# A nanobody against a helix-turn-helix domain-containing protein

The target is a helix-turn-helix domain-containing protein: MGLDQIIKESIREVVREEIQAALAQFQQQSQPNKVMRVKEAAEYLNIAVCRMYELASHPQFPVIREGRKLLFLQKDLEAWLETQKEVI

The starting nanobody, numbered sequentially along its chain, is: QVQLVETGGGLVQAGGSLRLSCAASGRRIKYYSIAWFRQAPGTEREFVALIKRDGTIEYADSVKGRFVISRDNDKNMAYLQMNSLKSEDTAIYYCGAGFGALTYPMYSEEDYQYWGQGTQVTVSS

Here is the predicted structure of the unmutated complex.
Amino acid sequence: MGLDQIIKESIREVVREEIQAALAQFQQQSQPNKVMRVKEAAEYLNIAVCRMYELASHPQFPVIREGRKLLFLQKDLEAWLETQKEVI
Amino acid sequence: QVQLVETGGGLVQAGGSLRLSCAASGRRIKYYSIAWFRQAPGTEREFVALIKRDGTIEYADSVKGRFVISRDNDKNMAYLQMNSLKSEDTAIYYCGAGFGALTYPMYSEEDYQYWGQGTQVTVSS
């Protein structure tokens, strides 16, 4: 079970590769608690903005909806990345 | 994939206590919200308690002051201490795990993707 498999499958490989790059950049700098809009969050994850919107449309992706604006906490994105790692 | 197994249910007299355990495997639960829901025959699954990854705790009004939720991230376990049990607490109790933004309220069954099989709690009068 888990997230909507159609959405996840359609972007999973690209997002996974970009997640690895984002994890390396995160270890070099950190501003926890930062609030980001879609463009900045996409840049943080190193993915296209359209893919950020697709990911954010999934109800379990950590997004804060303020009217028509989408907001992302840096700590939420980092926790999301940890849930995407495989664990033995 | 997170696999959850509930234990600790049973038969108890009204006024008594039980402690439910939820053992997780497959992934570390420290990044998830964990909740207990319950379901009596003929009813929908009802929220009981949650604990978010940041330690935020919420209870249904019907159990406040009687139930205590907790987690041990090192052991990958969550718990529900149930005190002062009443006959209306009789139900199958389910442990759920889900992920969402820290500010998102996680009161609905649909907010959790992973569920255990449930453990029966029966409170006799």
């Amino acid at each position: 079970m888990g997230l909507d498999q159609i959405i996840k499958e359609s972007i999973r490989e690209v997002v996974r590769e970009e997640i690895q790059a984002a994890l390396a950049q995160f270890q070099q700098q950190s501003q926890p608690n930062k609030v980001m809009r879609v463009k900045e969050a996409a840049e943080y994850l190193n993915i296209a903005v359209c893919r950020m919107y697709e990911l954010a449309s999934h109800p379990q992706f950590p997004v804060i909806r303020e009217g028509r604006k989408l907001l992302f906490l840096q700590k939420d994105l980092e926790a999301w990345l940890e849930t995407q790692k495989e664990v033995i | 994939q997170v696999q959850l197994v509930e234990t600790g249910g049973g038969l108890v007299q009204a006024g008594g206590s039980l402690r439910l355990s939820c053992a997780a495997s497959g992934r570390r639960i420290k990044y998830y919200s964990i909740a207990w829901f319950r379901q009596a025959p003929g009813t929908e699954r009802e929220f009981v308690a949650l604990i978010k990854r940041d330690g935020t705790i919420e209870y249904a009004d019907s159990v406040k002051g009687r139930f205590v939720i907790s987690r041990d991230n090192d052991k990958n376990m969550a718990y529900l201490q149930m005190n002062s049990l009443k006959s209306e607490d009789t139900a199958i109790y389910y442990c759920g795990a889900g992920f969402g933004a820290l500010t998102y309220p996680m009161y609905s069954e649909e907010d959790y993707q992973y569920w255990g099989q449930g453990t029966q709690v029966t409170v006799s009068s």

All structures and binding effects described here are computed, not observed in experiments.

## The three binding loops

Trial 1 makes Gly26Ser, Tyr31Asn and Tyr32Phe in the binder's CDR1. The starting design has no reliable pose on the target, so the old residues have no assignable partners. In predicted binding, the variant is impaired. It too lacks a dependable pose, leaving the loss unexplained, and the starting sequence remains the working design.

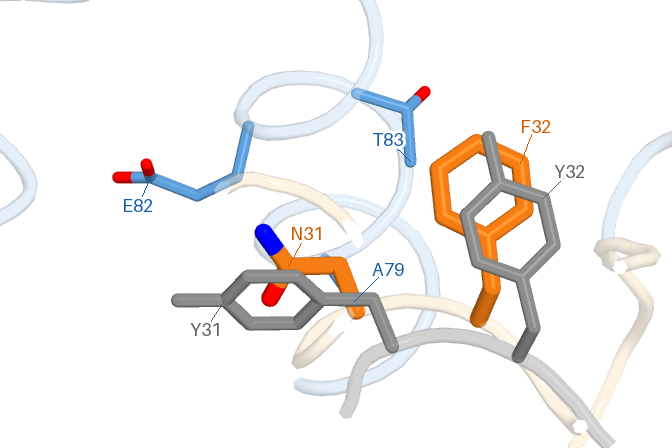
Tyr31Asn and Tyr32Phe near target Ala79, Glu82 and Thr83, with old side chains gray, new ones orange and target residues blue. Here and below, any dashes link polar atoms that lie close in one sampled model; only those that persist from model to model count as bonds in the text.

Trial 2 edits all three loops, with Gly26Thr in CDR1, Arg53Tyr in CDR2 and Phe99Ile in CDR3, again without known contacts for the old residues. The variant shows improved predicted binding and becomes the working design.

A defined pose now emerges. Thr26 rests against target Glu86 and hydrogen-bonds to it. Tyr53 lies on Lys75 and Ala79 of a target helix, hydrogen-bonding to the Asp76 side chain and the backbone of Lys75 and Asp76. Ile99 meets Trp80 and Thr83 on that helix. Hydroxyls paired with carboxylates and hydrocarbon against an indole ring are plausible sources of the gain, but no single edit can be credited.

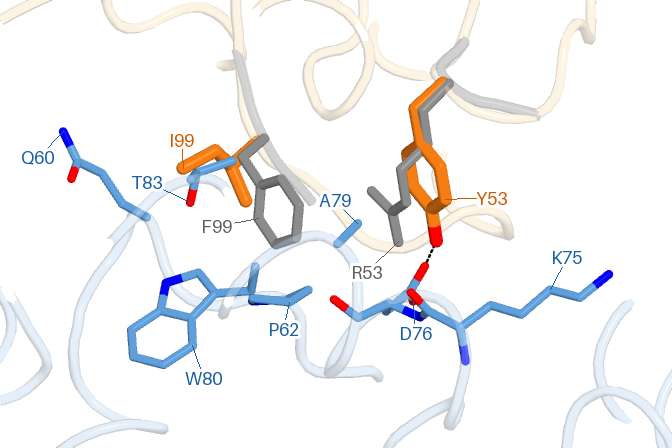
Phe99Ile and Arg53Tyr with target Lys75, Asp76, Ala79, Trp80 and Thr83, the old binder superimposed on the new pose.

Trial 3 combines Arg28Gln in CDR1 with Gln113Asn in CDR3. Arg28 forms a salt bridge with target Glu82, hydrogen-bonds to the Lys85 backbone and touches Lys85 and Glu86, while Gln113 contacts target Gln60. If we introduce both edits, the prediction is looser binding. The pose becomes uncertain. Neutral glutamine cannot keep the salt bridge, a likely cost, although the second edit may contribute.

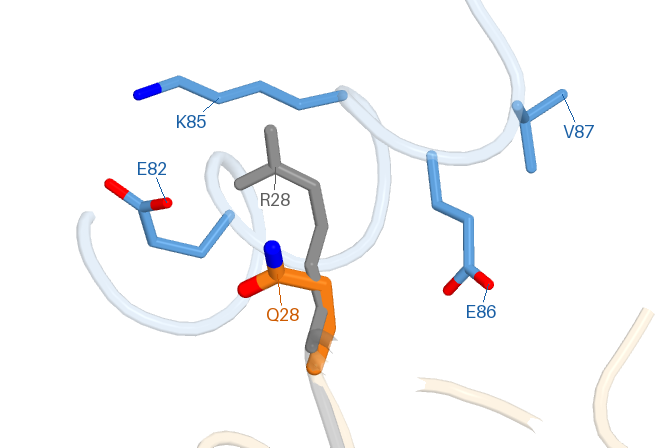
Arg28Gln beside target Glu82, Lys85 and Glu86.

Trial 4 makes Ile99Gln, Thr103Trp and Tyr104Trp in CDR3. Ile99 sits against target Trp80 and Thr83, Thr103 touches target Ile64, and Tyr104 has no regular partner. The modelled interaction loses much strength against the working design. No clear pose remains. A polar amide replaces a nonpolar contact and two bulky rings need room, and either could be responsible.

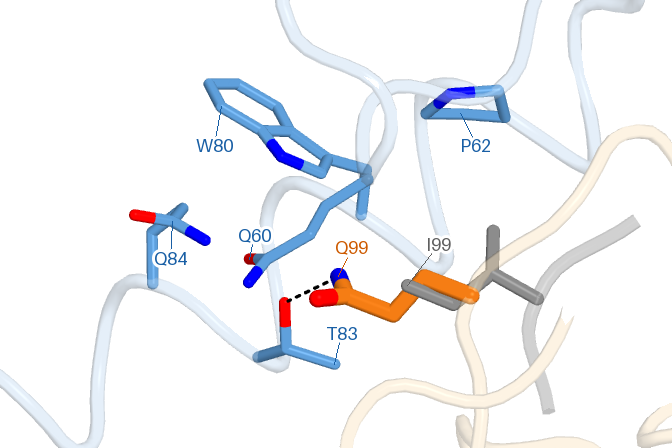
Ile99Gln among target Gln60, Pro62, Trp80 and Thr83.

Trial 5 is Leu102Gly alone, at a CDR3 residue whose backbone hydrogen-bonds to target Asp76. In computed binding, the variant is severely impaired, and it cannot be placed reliably. Glycine retains the backbone groups needed for that bond, so the leucine side chain probably matters too, perhaps by restraining the loop or covering nearby target surface.

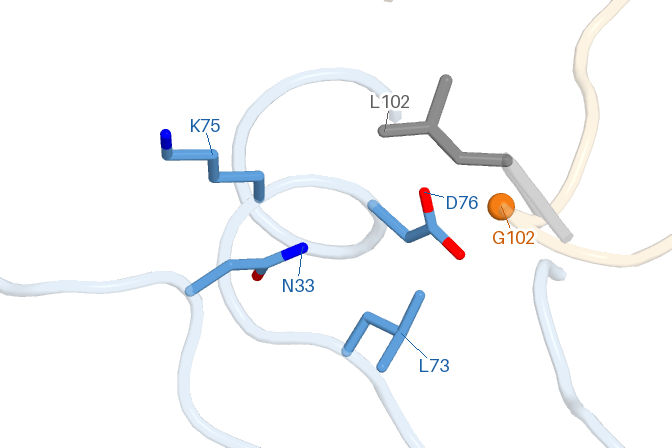
Leu102Gly near target Leu73, Lys75 and Asp76.

Trial 6 pairs the reversion Thr26Gly with Glu110Lys in CDR3. Thr26 hydrogen-bonds to target Glu86, whereas Glu110 makes no lasting contact. The variant shows reduced predicted binding and has no settled pose. Removing the threonine hydroxyl is a reasonable explanation, but its effect cannot be separated from the charge reversal.

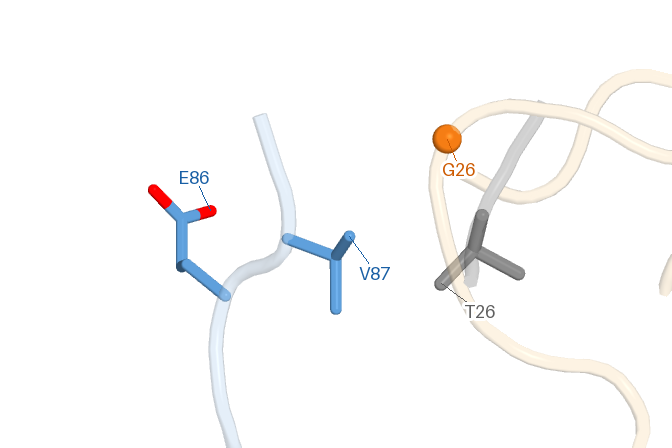
Thr26Gly beside target Glu86 and Val87.

Trial 7 makes Ser33Asn and Ile34Val at the end of CDR1, where neither residue consistently touches the target. If we introduce this pair, we can expect tighter binding, and both edits enter the working design. The new residues also stay out of contact. The only added feature is that binder Arg28 approaches the likewise positive target Lys85, which hardly explains a gain. An indirect effect on loop shape is possible.

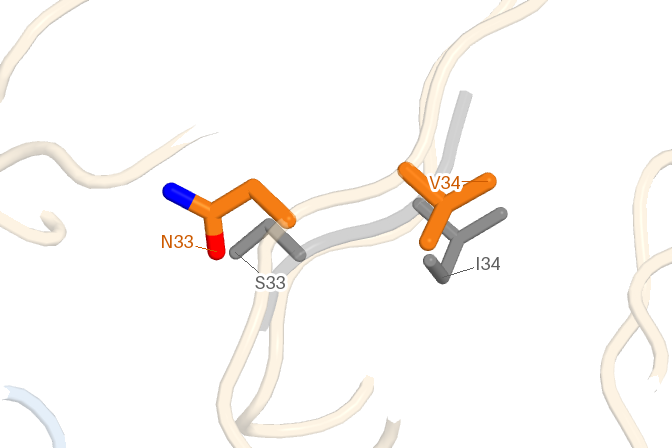
Ser33Asn and Ile34Val, with no target residue near enough to draw.

## The face of the target helix

Trial 8 is Tyr53Trp. The binder's tyrosine covers target Lys75 and Ala79 and makes hydrogen bonds to Asp76 and the adjoining backbone. The predicted interaction loses a great deal of strength against the working design, and the pose is no longer defined. Aromaticity alone seems insufficient here, since tryptophan is bulkier and lacks the phenolic hydroxyl.

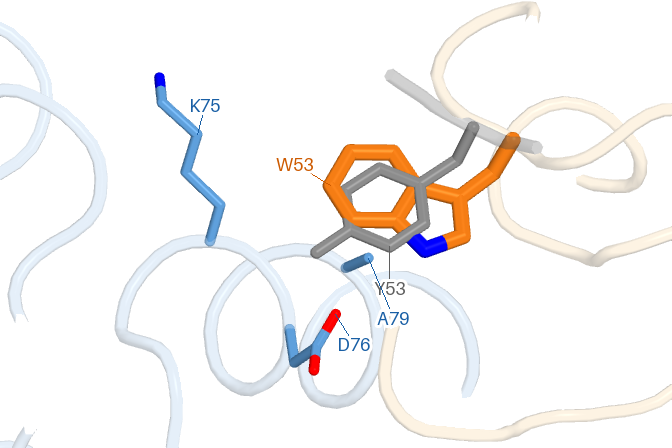
Tyr53Trp with target Lys75, Asp76 and Ala79.

Trial 9, Tyr53Arg, replaces the same tyrosine with the starting residue. In modelled binding, the variant is impaired, though it keeps a pose. Arg53 forms a salt bridge with target Asp76 and touches Ala79, but the Lys75 packing and the hydrogen bonds to the target backbone disappear. Binder Arg28 also moves away from the charge of target Lys85. The charge pair apparently replaces only part of what tyrosine supplies.

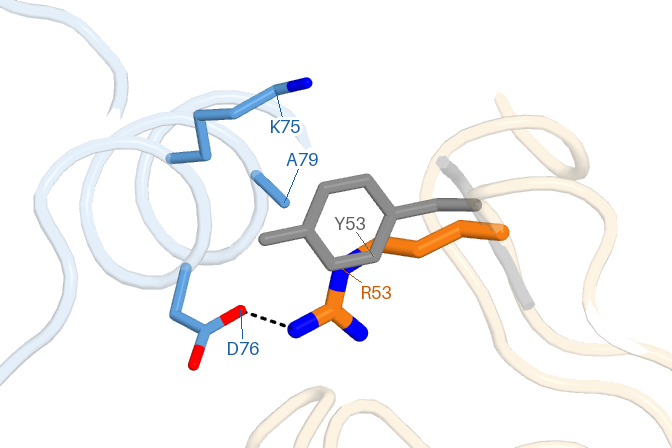
Tyr53Arg with target Lys75, Asp76 and Ala79.

Trial 10 combines Tyr32Leu and Gln113Tyr. Tyr32 leans on target Thr83, and Gln113 on target Gln60. The variant shows greatly reduced predicted binding, with no trustworthy pose. Losing a flat ring at the helix, adding bulk beside Gln60, or both may be at fault.

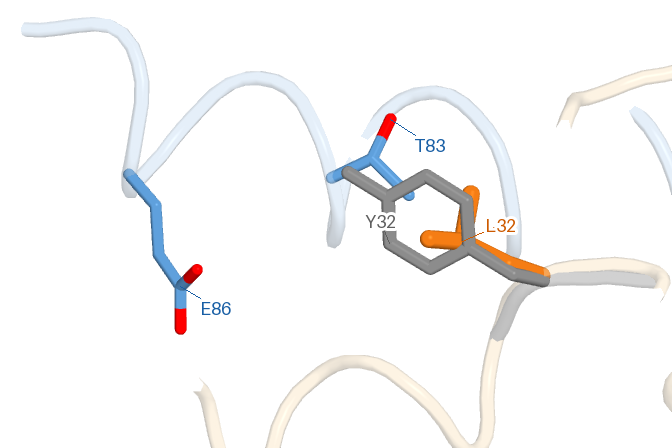
Tyr32Leu near target Thr83 and Glu86.

Trial 11 makes Tyr31Ile, Tyr32Trp and Ile99Thr. All three old residues lie on the target helix: Tyr31 on Ala79 and Glu82, Tyr32 on Thr83, and Ile99 on Trp80 and Thr83. If we introduce these edits, the model gives much looser binding. The variant has no secure placement. Reshaping neighboring side chains together probably spoils their fit to the helix, but their separate costs are unknown.

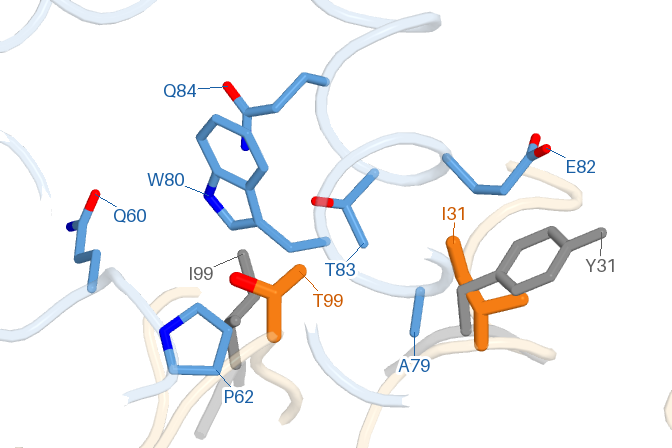
Ile99Thr and Tyr31Ile, overlaid on the earlier pose, with target Ala79, Trp80, Glu82 and Thr83.

Trial 12 makes Tyr31Arg and Tyr53Met. Both tyrosines touch target Ala79, with Tyr31 extending to target Glu82 and Tyr53 to target Lys75 and Asp76. The computed interaction is far weaker than that of the working design, and its geometry is unresolved. Arginine could in principle pair with Glu82, but both rings give way to flexible chains, and methionine cannot reproduce the hydroxyl's hydrogen bonding.

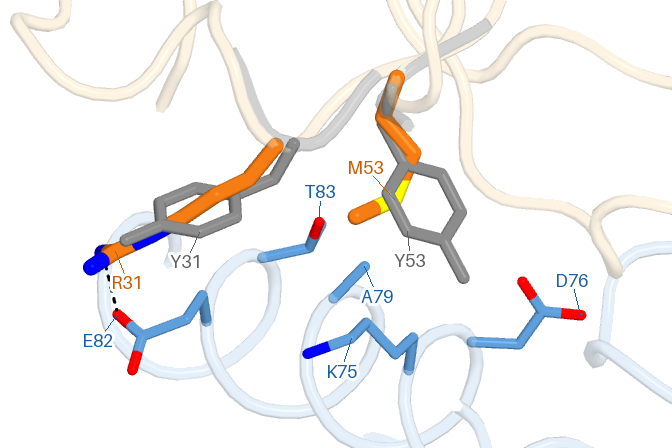
Tyr53Met and Tyr31Arg along target Lys75, Asp76, Ala79 and Glu82.

## The target's Gln60 loop and the adjoining surface

Trial 13 is Gln113Ala, which shortens the CDR3 side chain resting on target Gln60. In predicted binding, the variant is greatly improved, and it becomes the working design.

Ala113 still touches Gln60, and the new contacts arise elsewhere. Binder Ile99 now packs against Gln60 and hydrogen-bonds to it through its own backbone, while binder Leu102 reaches target Lys75. The likely reading is that a methyl group leaves room for CDR3 to settle closer than glutamine allows. A smaller residue can thus add contacts through other parts of its loop.

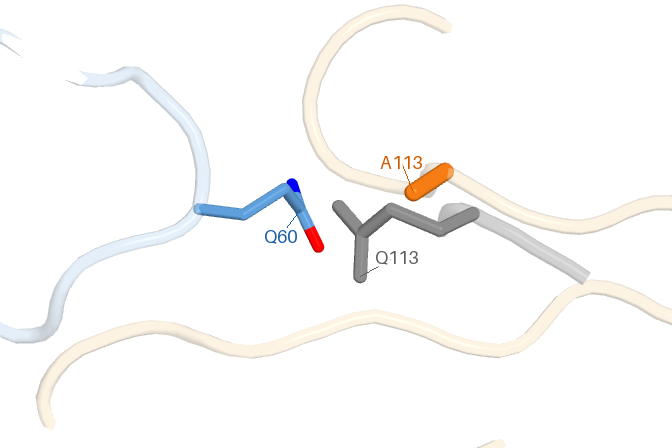
Gln113Ala beside target Gln60.

Trial 14 makes Ile57Thr in CDR2 with Ser108Glu and Glu109Pro in CDR3. None of the old residues has a persistent target partner. The variant shows essentially unchanged predicted binding and is not carried forward. The replacements also stay clear of the target, which probably explains why such different chemistry is tolerated.

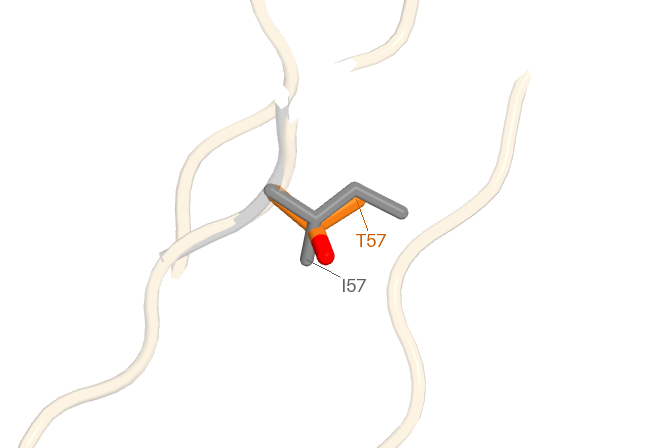
Ile57Thr, with the old binder superimposed on the new pose and no target residue in range.

Trial 15 combines Arg28Tyr, Tyr31Lys and Tyr53Asp. Arg28 pairs with target Glu82, Tyr31 covers target Ala79 and Glu82, and Tyr53 engages target Lys75, Asp76 and Ala79. If we introduce all three, much looser binding is expected. No convincing pose is found. The edits remove the arginine needed for the salt bridge and would place a carboxylate near Asp76, both plausible penalties.

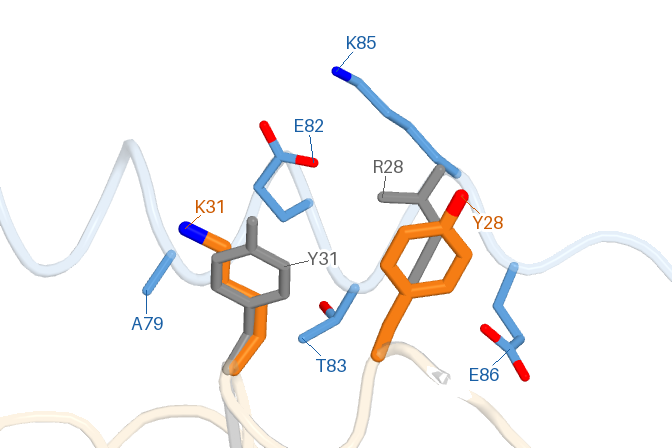
Arg28Tyr and Tyr31Lys, overlaid on the earlier pose, with target Ala79, Glu82 and Lys85.

Trial 16 tests Ile99Gln alone. Ile99 now nests among target Gln60, Pro62, Trp80 and Thr83, with its backbone bonded to Gln60. The predicted interaction loses strength against the working design. Gln99 touches and hydrogen-bonds to Thr83 but gives up the other partners. A new polar bond seems poor compensation for nonpolar packing that spans the target's loop and helix.

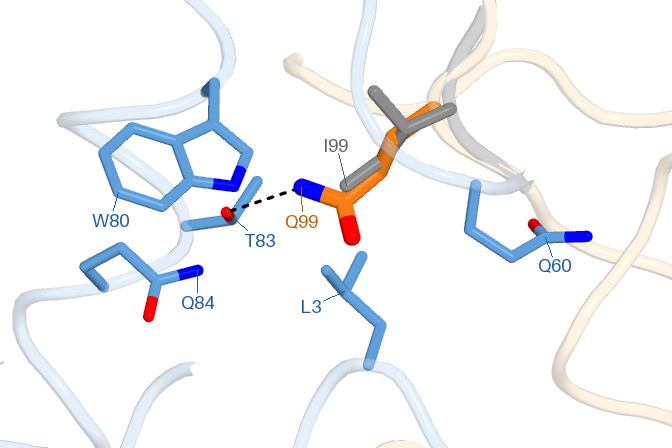
Ile99Gln with target Gln60, Trp80 and Thr83, the old binder superimposed on the new pose.

Trial 17 makes Thr56Asn in CDR2 with Ile99Val and Leu102Glu. Thr56 has no stable contact, Ile99 spans loop and helix, and Leu102 lies on target Leu73 and Lys75 while its backbone bonds to Asp76. In computed binding, the variant is strongly impaired.

Asn56 remains out of contact, and Val99 keeps target Pro62, Trp80 and Thr83 but loses Gln60. Glu102 retains the backbone bond, yet sheds the packing and brings negative charge close to Asp76. Binder Tyr53 also loses its bond to the target Lys75 backbone. Repulsion and thinner packing may both contribute.

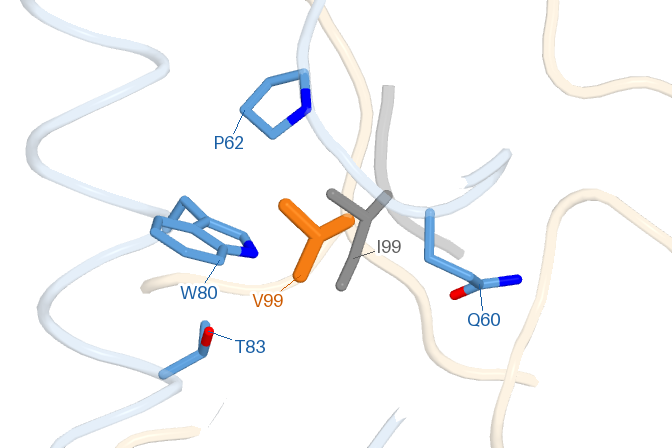
Ile99Val among target Gln60, Pro62, Trp80 and Thr83.

Trial 18 isolates Ser108Glu, at a binder position without a steady partner. The variant shows about the same predicted binding, and the working design keeps serine. Glu108 finds no partner either, so its charge appears to matter little there.

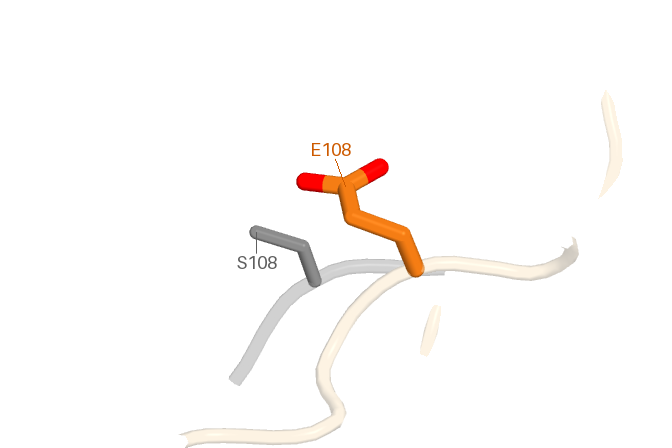
Ser108Glu, with no target residue close enough to show.

Trial 19 makes Leu102Ile, Asp111Leu and Ala113Val in CDR3. Leu102 contacts target Leu73, Lys75 and Asp76, the Asp111 backbone hydrogen-bonds to target Gln60, and Ala113 touches that same glutamine. If we introduce these edits, the prediction is far looser binding.

Ile102 has no sustained contact, Leu111 trades the Gln60 bond for packing on target Pro59, and Val113 stays against Gln60. Binder Ile99 loses target Gln60 and Thr83 while gaining Ala79, and binder Thr103 meets target Ile64. This suggests that CDR3 shifts to a poorer seat, although the shift cannot be traced to one edit.

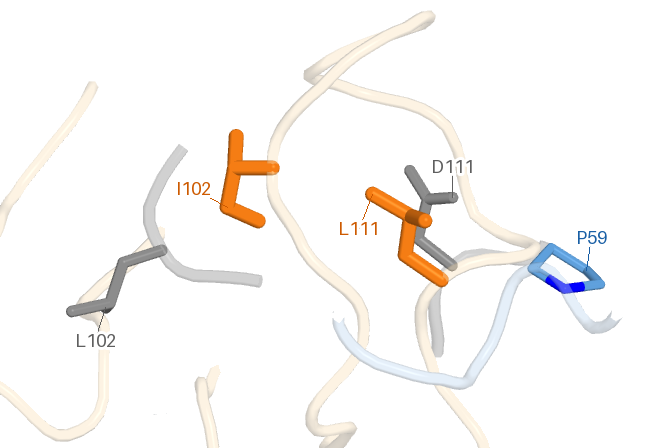
Leu102Ile and Asp111Leu with target Pro59, the old binder superimposed on the new pose.

## The whole interface

The best design overall comes from trial 13 and carries Gly26Thr, Ser33Asn, Ile34Val, Arg53Tyr, Phe99Ile and Gln113Ala. It is predicted to bind far better than the start, through a confidently modelled interface.

Its sequence is: QVQLVETGGGLVQAGGSLRLSCAASTRRIKYYNVAWFRQAPGTEREFVALIKYDGTIEYADSVKGRFVISRDNDKNMAYLQMNSLKSEDTAIYYCGAGIGALTYPMYSEEDYAYWGQGTQVTVSS

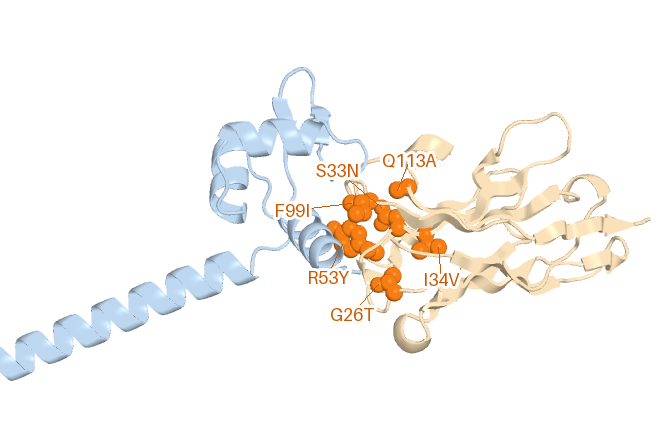
The final complex, with the target pale blue, the binder pale orange and side chains that differ from the start as orange spheres.

The predictions favor a binder that covers the target helix from Lys75 to Lys85 and reaches the Gln60 loop. At binder position 53 they favor tyrosine, which combines packing with hydrogen bonds, over tryptophan or arginine. In CDR3 they favor nonpolar Ile99 between target Pro62 and Trp80, Leu102 against target Leu73 and Lys75, and a small alanine at 113 beside target Gln60. Binder Ala101 and the Asp111 backbone add contacts to that target loop.

In CDR1, where the evidence comes only from combined edits, the predictions favor Thr26 at target Glu86, positive Arg28 at target Glu82, tyrosines at 31 and 32, and the Asn33 and Val34 pair outside the contact surface. Binder positions 57, 108 and 109 tolerate the changes tried. The models disfavor glutamine at 99 and glycine at 102 and, less certainly, acidic side chains near target Asp76 and added bulk at binder position 113.